Researcher: The target is bacterial ribose 5-phosphate isomerase B: MTASTPETPAATAARPDGGSLLVAADHAGVELKRAVIDHLRQRGVDVRDLGPHDETSVDYPDYAHTLAGALHQGEAGRGVLICGTGVGMAMSANRWPGVRAVNCSDVYTCKMARLHNDANLLTLGARVVGLGLALELVDTFLDQPFEGGRHQRRVGKIDRAD

The starting minibinder is: GEEEVEELEERLSGVVVIPEKDDLYTVNIQKEKDVKFTEEELLMVALSALEKRAGKFEDPEGVIKEILEIEQKDPNMIRIRIRLKKKEEEEQ

Folding the sequences together gives this model.
Amino acid sequence: MTASTPETPAATAARPDGGSLLVAADHAGVELKRAVIDHLRQRGVDVRDLGPHDETSVDYPDYAHTLAGALHQGEAGRGVLICGTGVGMAMSANRWPGVRAVNCSDVYTCKMARLHNDANLLTLGARVVGLGLALELVDTFLDQPFEGGRHQRRVGKIDRAD
Amino acid sequence: GEEEVEELEERLSGVVVIPEKDDLYTVNIQKEKDVKFTEEELLMVALSALEKRAGKFEDPEGVIKEILEIEQKDPNMIRIRIRLKKKEEEEQ
């Protein structure tokens, strides 16, 4: 069946994030960030660029905490963070309750992180992925809905109750 | 007022509040490097961001216990660290 590609009610209706997609990087990721933002805006995605805007050296945790803090506060529903490898961005962002950051270098992992883990923050390594893969990862991250069901209960255990 | 703060916020890339311990807050203000703000403007933005979290302040100057830091971390980020008075102190 080549049924149309209709959006499911969960995928098109009031998505939990509802708002702008947040994007930030460190200096190693600025060029890829610009390309990702251009791509997303051409798709009609409302993107807010948290910076930086040139390659002057910055500390990646400052940007990861700024973006993840916004997700934690409910100011936005999803984000993308880019540094040299994406690893430190994910480590820093995952310190925030409700933030589920995933560092992806392949489409299958990104797809499953959305489908089963309700990942809300994608991190990319500008030294790890080429432009074509980065754009495909971002598209997968935005387009793949969370499956819910049994996965909702498991996701609820990710944050530690203190 | 609110219109003035909204105009300031339109010139920003974003404002993020990070709650700390003991009523201390870190407010990260994200901007383009050529955008300049006075210290007063930065505090207006920070207080507006805190109001979205805590409810409107009747006396914005009166809720501040201490401003610990206003620092440009890099050309695109200003960090403000501010401690608010406890509710009991505020009601006096």

Modeller: All structures and binding outcomes here are computed, not measured.

Researcher: Is the candidate with binder substitutions Glu10Lys, Ser13Ile and Lys87Pro a predicted improvement or regression?

Modeller: A regression, so the starting design remains the baseline. Binder Ser13 hydrogen-bonds to target Arg48 and Asp49, while positions 10 and 87 have no steady contact. The candidate cannot be placed reliably, leaving the cause unclear.

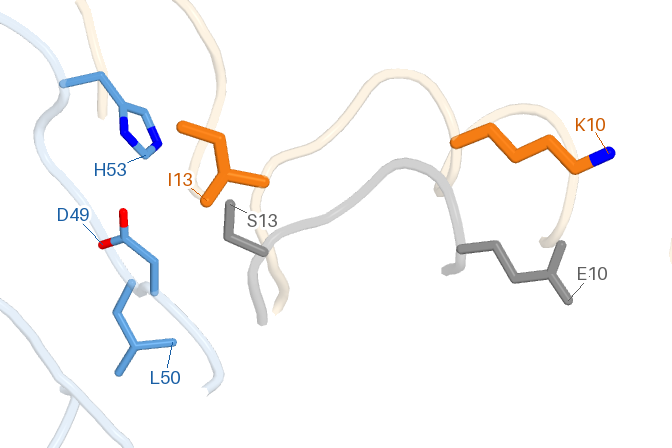
Ser13Ile and Glu10Lys with target Asp49, Leu50 and His53; old side chains are gray, new ones orange and target residues blue. These views use one predicted model apiece and draw its polar contacts as dashes; the text counts only contacts that most of the models share.

Researcher: Are Gly14Ile, Gln30Val and Ala54Tyr likely to reinforce the interaction?

Modeller: Yes, likely by a lot, and this becomes the baseline. The pose shifts. On the binder's first strand, Ile14 rests against target Glu75, where glycine offered little contact. On the second, Val30 still meets target Leu50 but gives up glutamine's hydrogen bond there and its contact with target Thr66. Binder Tyr54 makes no steady contact, so more nonpolar strands plausibly explain the gain.

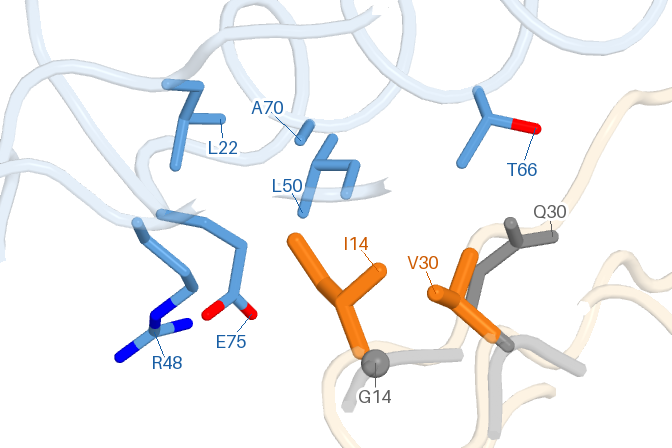
Gly14Ile and Gln30Val with target Leu50, Thr66 and Glu75, the old binder laid onto the new pose.

Researcher: What's the predicted verdict on Ile14Gly with Tyr54Leu?

Modeller: Unfavorable: much weaker modelled binding. Glycine loses the packing against target Glu75, and the pose moves. Neither residue at binder position 54 steadily engages the target, suggesting that the Ile14 side chain matters.

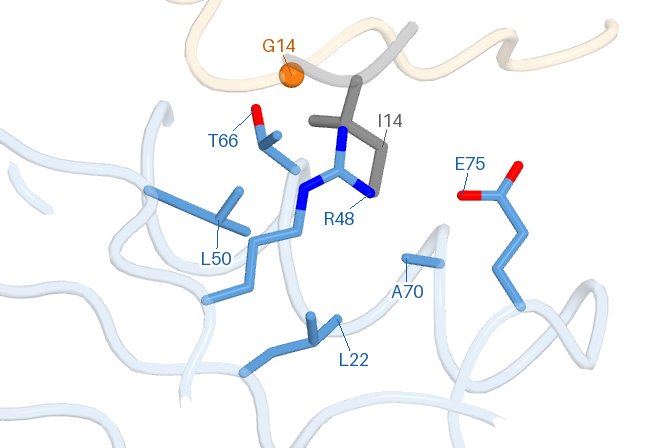
Ile14Gly with target Arg48, Leu50 and Glu75.

Researcher: Do Ile14Glu, Ile18Leu, Phe57Leu and Asp74Ile weaken or strengthen predicted binding?

Modeller: They weaken it greatly, and no dependable complex emerges. In the baseline, binder Ile14, Ile18 and Asp74 meet target Glu75, Trp96 and Tyr63, respectively. Glutamate might repel Glu75, and isoleucine cannot replace aspartate's side-chain hydrogen bond, but neither effect is isolated.

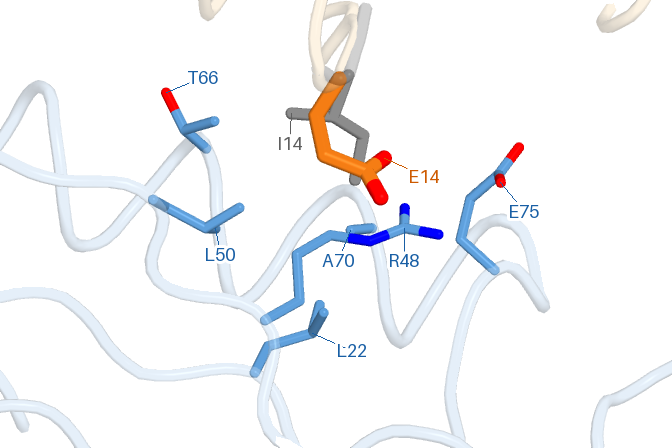
Ile14Glu laid onto the earlier pose, with target Leu50 and Glu75.

Researcher: Are Val17Ala, Asn28Tyr and Leu84Tyr an improvement or a regression?

Modeller: A predicted regression. Binder position 17 loses its backbone hydrogen bond to target Gln73. Tyrosine at 28 trades a hydrogen bond to target Thr66 for one to Asp62, and packs against target Asp62 and His65. Its bulk may drive the accompanying shift, which costs binder Ile14 and Val30 their packing.

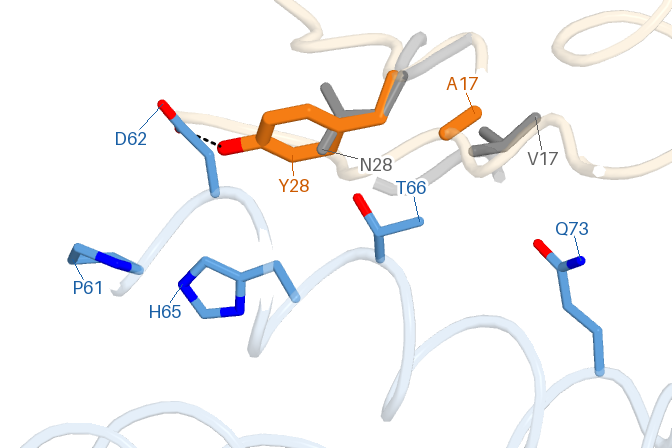
Asn28Tyr and Val17Ala with target Asp62, His65, Thr66 and Gln73.

Researcher: Is the interaction likely to be reinforced by Ile14Trp, Val15Phe and Asp22Ser?

Modeller: No, likely severely undermined. Of the original residues, only Ile14 makes substantial contact, with target Glu75. Two adjacent aromatics may crowd the binder's first strand, though the placement is too uncertain to tell.

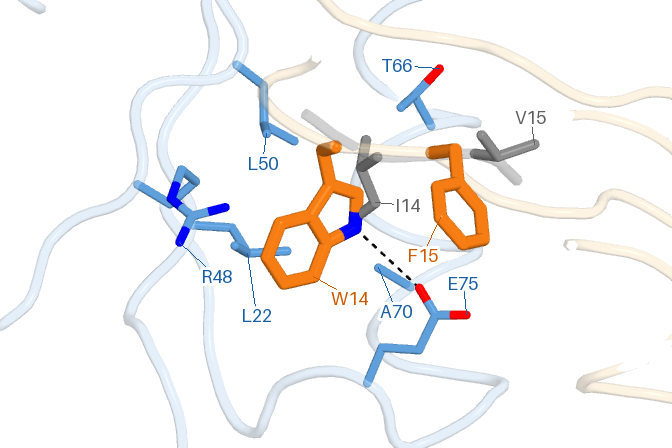
Ile14Trp and Val15Phe with target Leu50, Ala70 and Glu75.

Researcher: What's the verdict on Met77Gln with Arg79Lys?

Modeller: Unfavorable: far weaker predicted binding. Met77, on the binder's fourth strand, lies across target Asp62, Tyr63 and Thr66; glutamine keeps only Tyr63. Lysine preserves arginine's salt bridge to target Asp62, though not its packing. Losing methionine's nonpolar coverage seems the likelier problem.

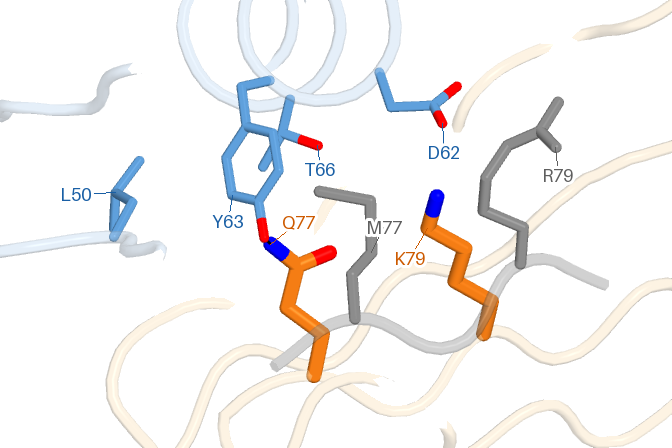
Met77Gln and Arg79Lys with target Asp62, Tyr63 and Thr66.

Researcher: Do Val17Leu, Ile18Val, Val30Phe and Leu50Ile in the binder weaken or strengthen binding?

Modeller: They sharply weaken predicted binding, leaving no trustworthy arrangement. Baseline Val17, Ile18 and Val30 engage target Gln73, Trp96 and Leu50, respectively. Every substitution stays hydrophobic, so shape probably matters, with phenylalanine perhaps too large.

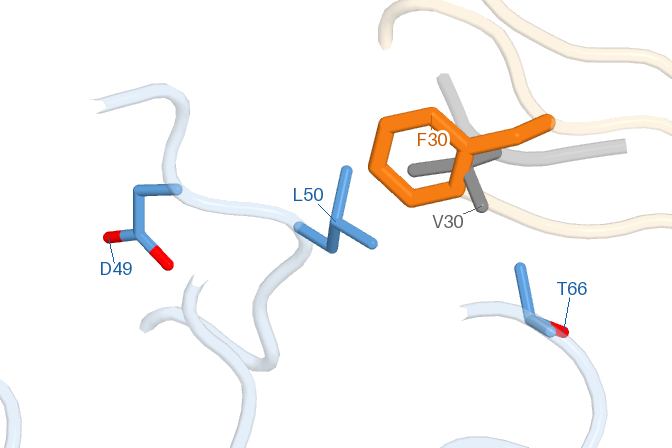
Val30Phe with target Asp49, Leu50 and Thr66.

Researcher: Is Ser13Ile with Arg79Lys an improvement or a regression?

Modeller: A predicted improvement, and both carry forward. Binder Ser13 only grazes target Arg48 and Leu50 in the baseline, whereas isoleucine packs against both, plausibly suiting their nonpolar portions. Binder Lys79 keeps both packing and salt bridge with target Asp62. Each substitution also appears in an earlier losing candidate, so context evidently matters.

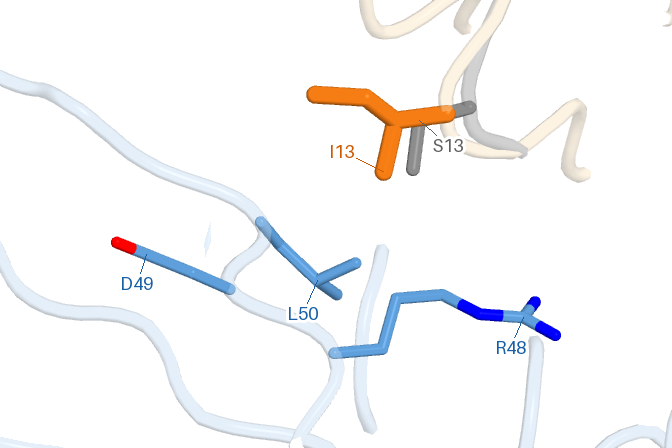
Ser13Ile with target Arg48, Asp49 and Leu50.

Researcher: Are Val17Ile and Met77Trp likely to reinforce the interaction?

Modeller: No, they likely undermine it. Isoleucine keeps the backbone hydrogen bond to target Gln73, and tryptophan covers the same residues as methionine. However, binder Lys79 loses its salt bridge to target Asp62, perhaps disturbed by the large ring.

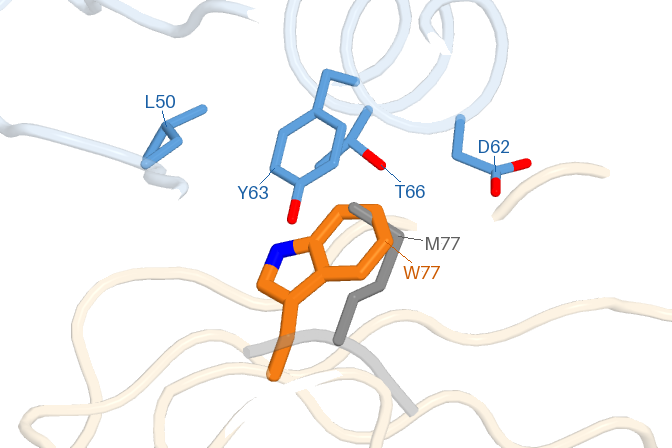
Met77Trp with target Asp62, Tyr63 and Thr66.

Researcher: What's the verdict on Val30Tyr, Glu32Asn, Asn76Tyr and Met77Glu?

Modeller: Unfavorable: much weaker expected binding, with no reliable pose to inspect. Tyrosine may not fit where binder Val30 meets target Leu50, and glutamate would put negative charge where methionine meets target Asp62. Binder Glu32 and Asn76 have only glancing contacts to lose.

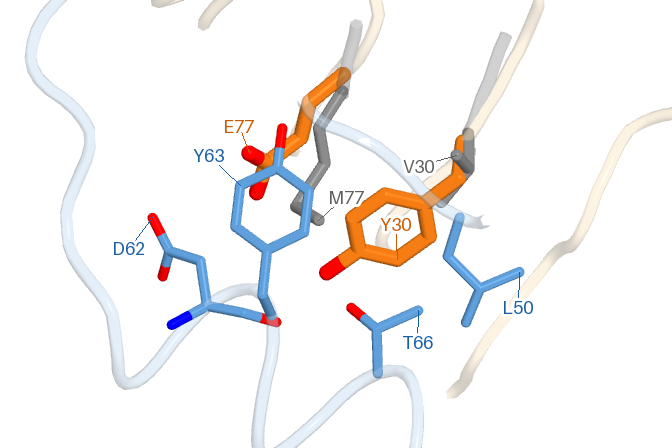
Val30Tyr and Met77Glu laid onto the earlier pose, with target Leu50, Asp62 and Tyr63.

Researcher: Do Ile13Leu, Asn28Glu, Glu32Arg and Asp74Met weaken or strengthen predicted binding?

Modeller: They weaken it greatly. Binder Asn28 and Asp74 hydrogen-bond to target Thr66 and Tyr63, and binder Ile13 leans on target Arg48 and Leu50. Any of these could suffer, but the candidate's position is unresolved.

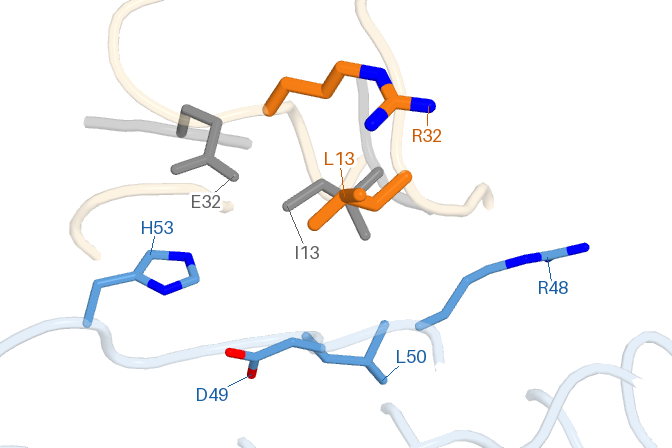
Ile13Leu and Glu32Arg with target Arg48, Leu50 and His53.

Researcher: Are Ile13Val, Glu32Asp, Lys33Pro and Ala49Lys an improvement or a regression?

Modeller: A predicted improvement, and the new baseline. Binder Val13 gives up target Leu50 but keeps packing against target Arg48 and adds a backbone hydrogen bond to it. In the binder loop, Pro33 exchanges a salt bridge with target Asp54 for packing against target His53, which position 32 still only brushes. Lys49, on the binder's second helix, gains a salt bridge to target Glu75. The credit cannot be divided.

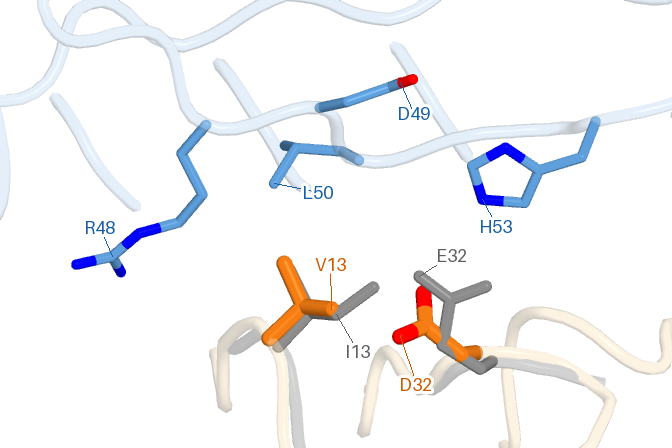
Ile13Val and Glu32Asp with target Arg48, Leu50 and His53.

Researcher: Are Val13Lys, Pro33Lys, Asn76Arg and Glu88Val likely to reinforce the interaction?

Modeller: No, they likely undermine it badly. Binder Lys13 and Arg76 gain hydrogen bonds to target Asp49 and His53. But binder positions 13, 33 and 76 lose their packing against target Arg48, His53 and Pro52, respectively. The new polar contacts apparently fail to compensate.

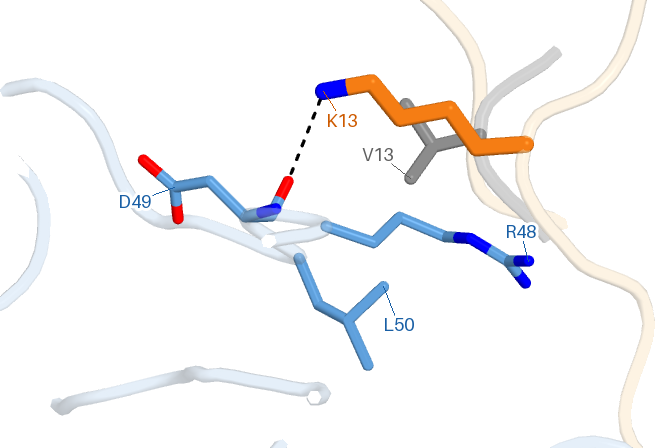
Val13Lys with target Arg48, Asp49 and Leu50.

Researcher: What's the verdict on Ile14Gly, Val15Ile, Gln72Pro and Met77Ile?

Modeller: Unfavorable: far weaker computed binding. In this baseline, binder Ile14 sits against target Leu50, a contact glycine removes. Isoleucine at 77 retains target Asp62 and Tyr63 but misses Thr66, perhaps lacking methionine's reach. Both losses could contribute.

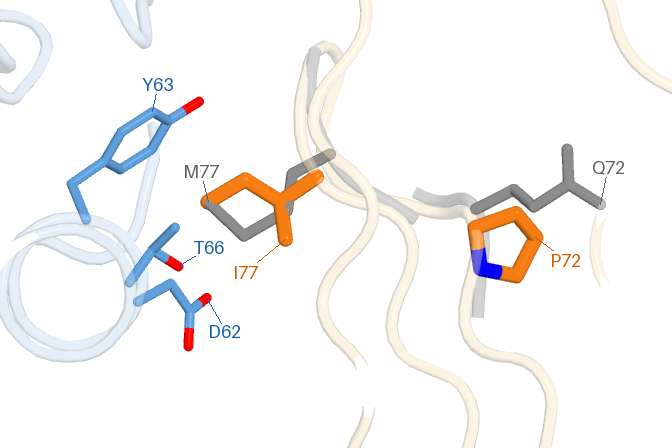
Met77Ile and Gln72Pro with target Asp62, Tyr63 and Thr66.

Researcher: Do Ile14Met, Arg53Tyr, Asn76Tyr and Met77Lys weaken or strengthen predicted binding?

Modeller: They weaken it greatly. Methionine at 14 extends beyond target Leu50 to Leu22, Ala70 and Glu75, while position 76 switches from target Pro52 to His53. But binder Tyr53 scarcely reaches target Gln73, where arginine packed, and Lys77 loses most of methionine's contact. These losses may outweigh the extra packing.

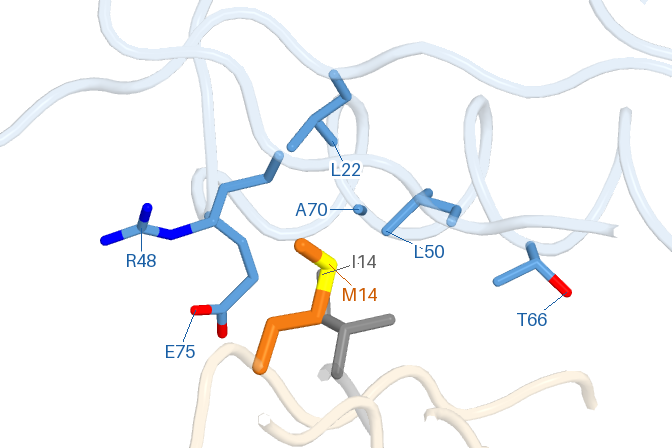
Ile14Met with target Leu22, Leu50, Ala70 and Glu75.

Researcher: Is Asp32Gln with Met77Glu an improvement or a regression?

Modeller: A large predicted regression. Glutamate hydrogen-bonds to and rests against target Tyr63 but abandons target Asp62 and Thr66, possibly through charge repulsion. Binder position 32 loses only a faint contact with target His53, though neighbouring binder Pro33 also loses its packing there.

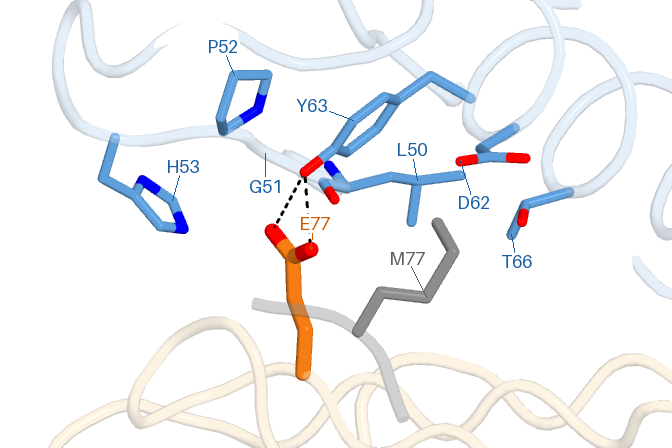
Met77Glu with target Asp62, Tyr63 and Thr66.

Researcher: Which design is best overall?

Modeller: The one carrying Ser13Val, Gly14Ile, Gln30Val, Glu32Asp, Lys33Pro, Ala49Lys, Ala54Tyr and Arg79Lys. Its interface is confidently modelled, and its predicted binding is far better than the start's. Its sequence is: GEEEVEELEERLVIVVVIPEKDDLYTVNIVKDPDVKFTEEELLMVALSKLEKRYGKFEDPEGVIKEILEIEQKDPNMIKIRIRLKKKEEEEQ

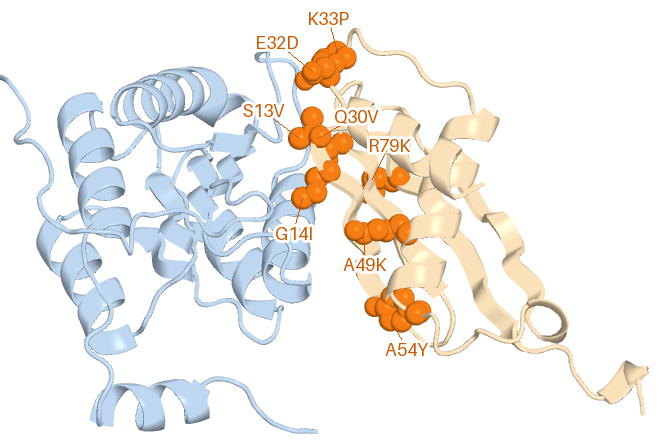
The final complex, target pale blue and binder pale orange, with side chains that differ from the start as orange spheres.

Researcher: What does this target want from a binder?

Modeller: The predictions favor moderately sized nonpolar side chains along the binder's strands: Val13 against target Arg48, Ile14 and Val30 against target Leu50, Val16 against target Thr66, Gly69 and Ala70, and Ile18 against target His65 and Trp96. They also favor flexible Met77 spanning target Asp62, Tyr63 and Thr66.

Around that core, the favored design sets Pro33 against target His53. Binder Val17, Asn28 and Asp74 hydrogen-bond to target Gln73, Thr66 and Tyr63, and binder Lys49 and Lys79 pair with target Glu75 and Asp62.

The predictions discourage glycine, glutamate or tryptophan at binder position 14, aromatics at 30, and replacing Asn28 or Met77, especially with charged residues. These are inferences, since every candidate combines substitutions.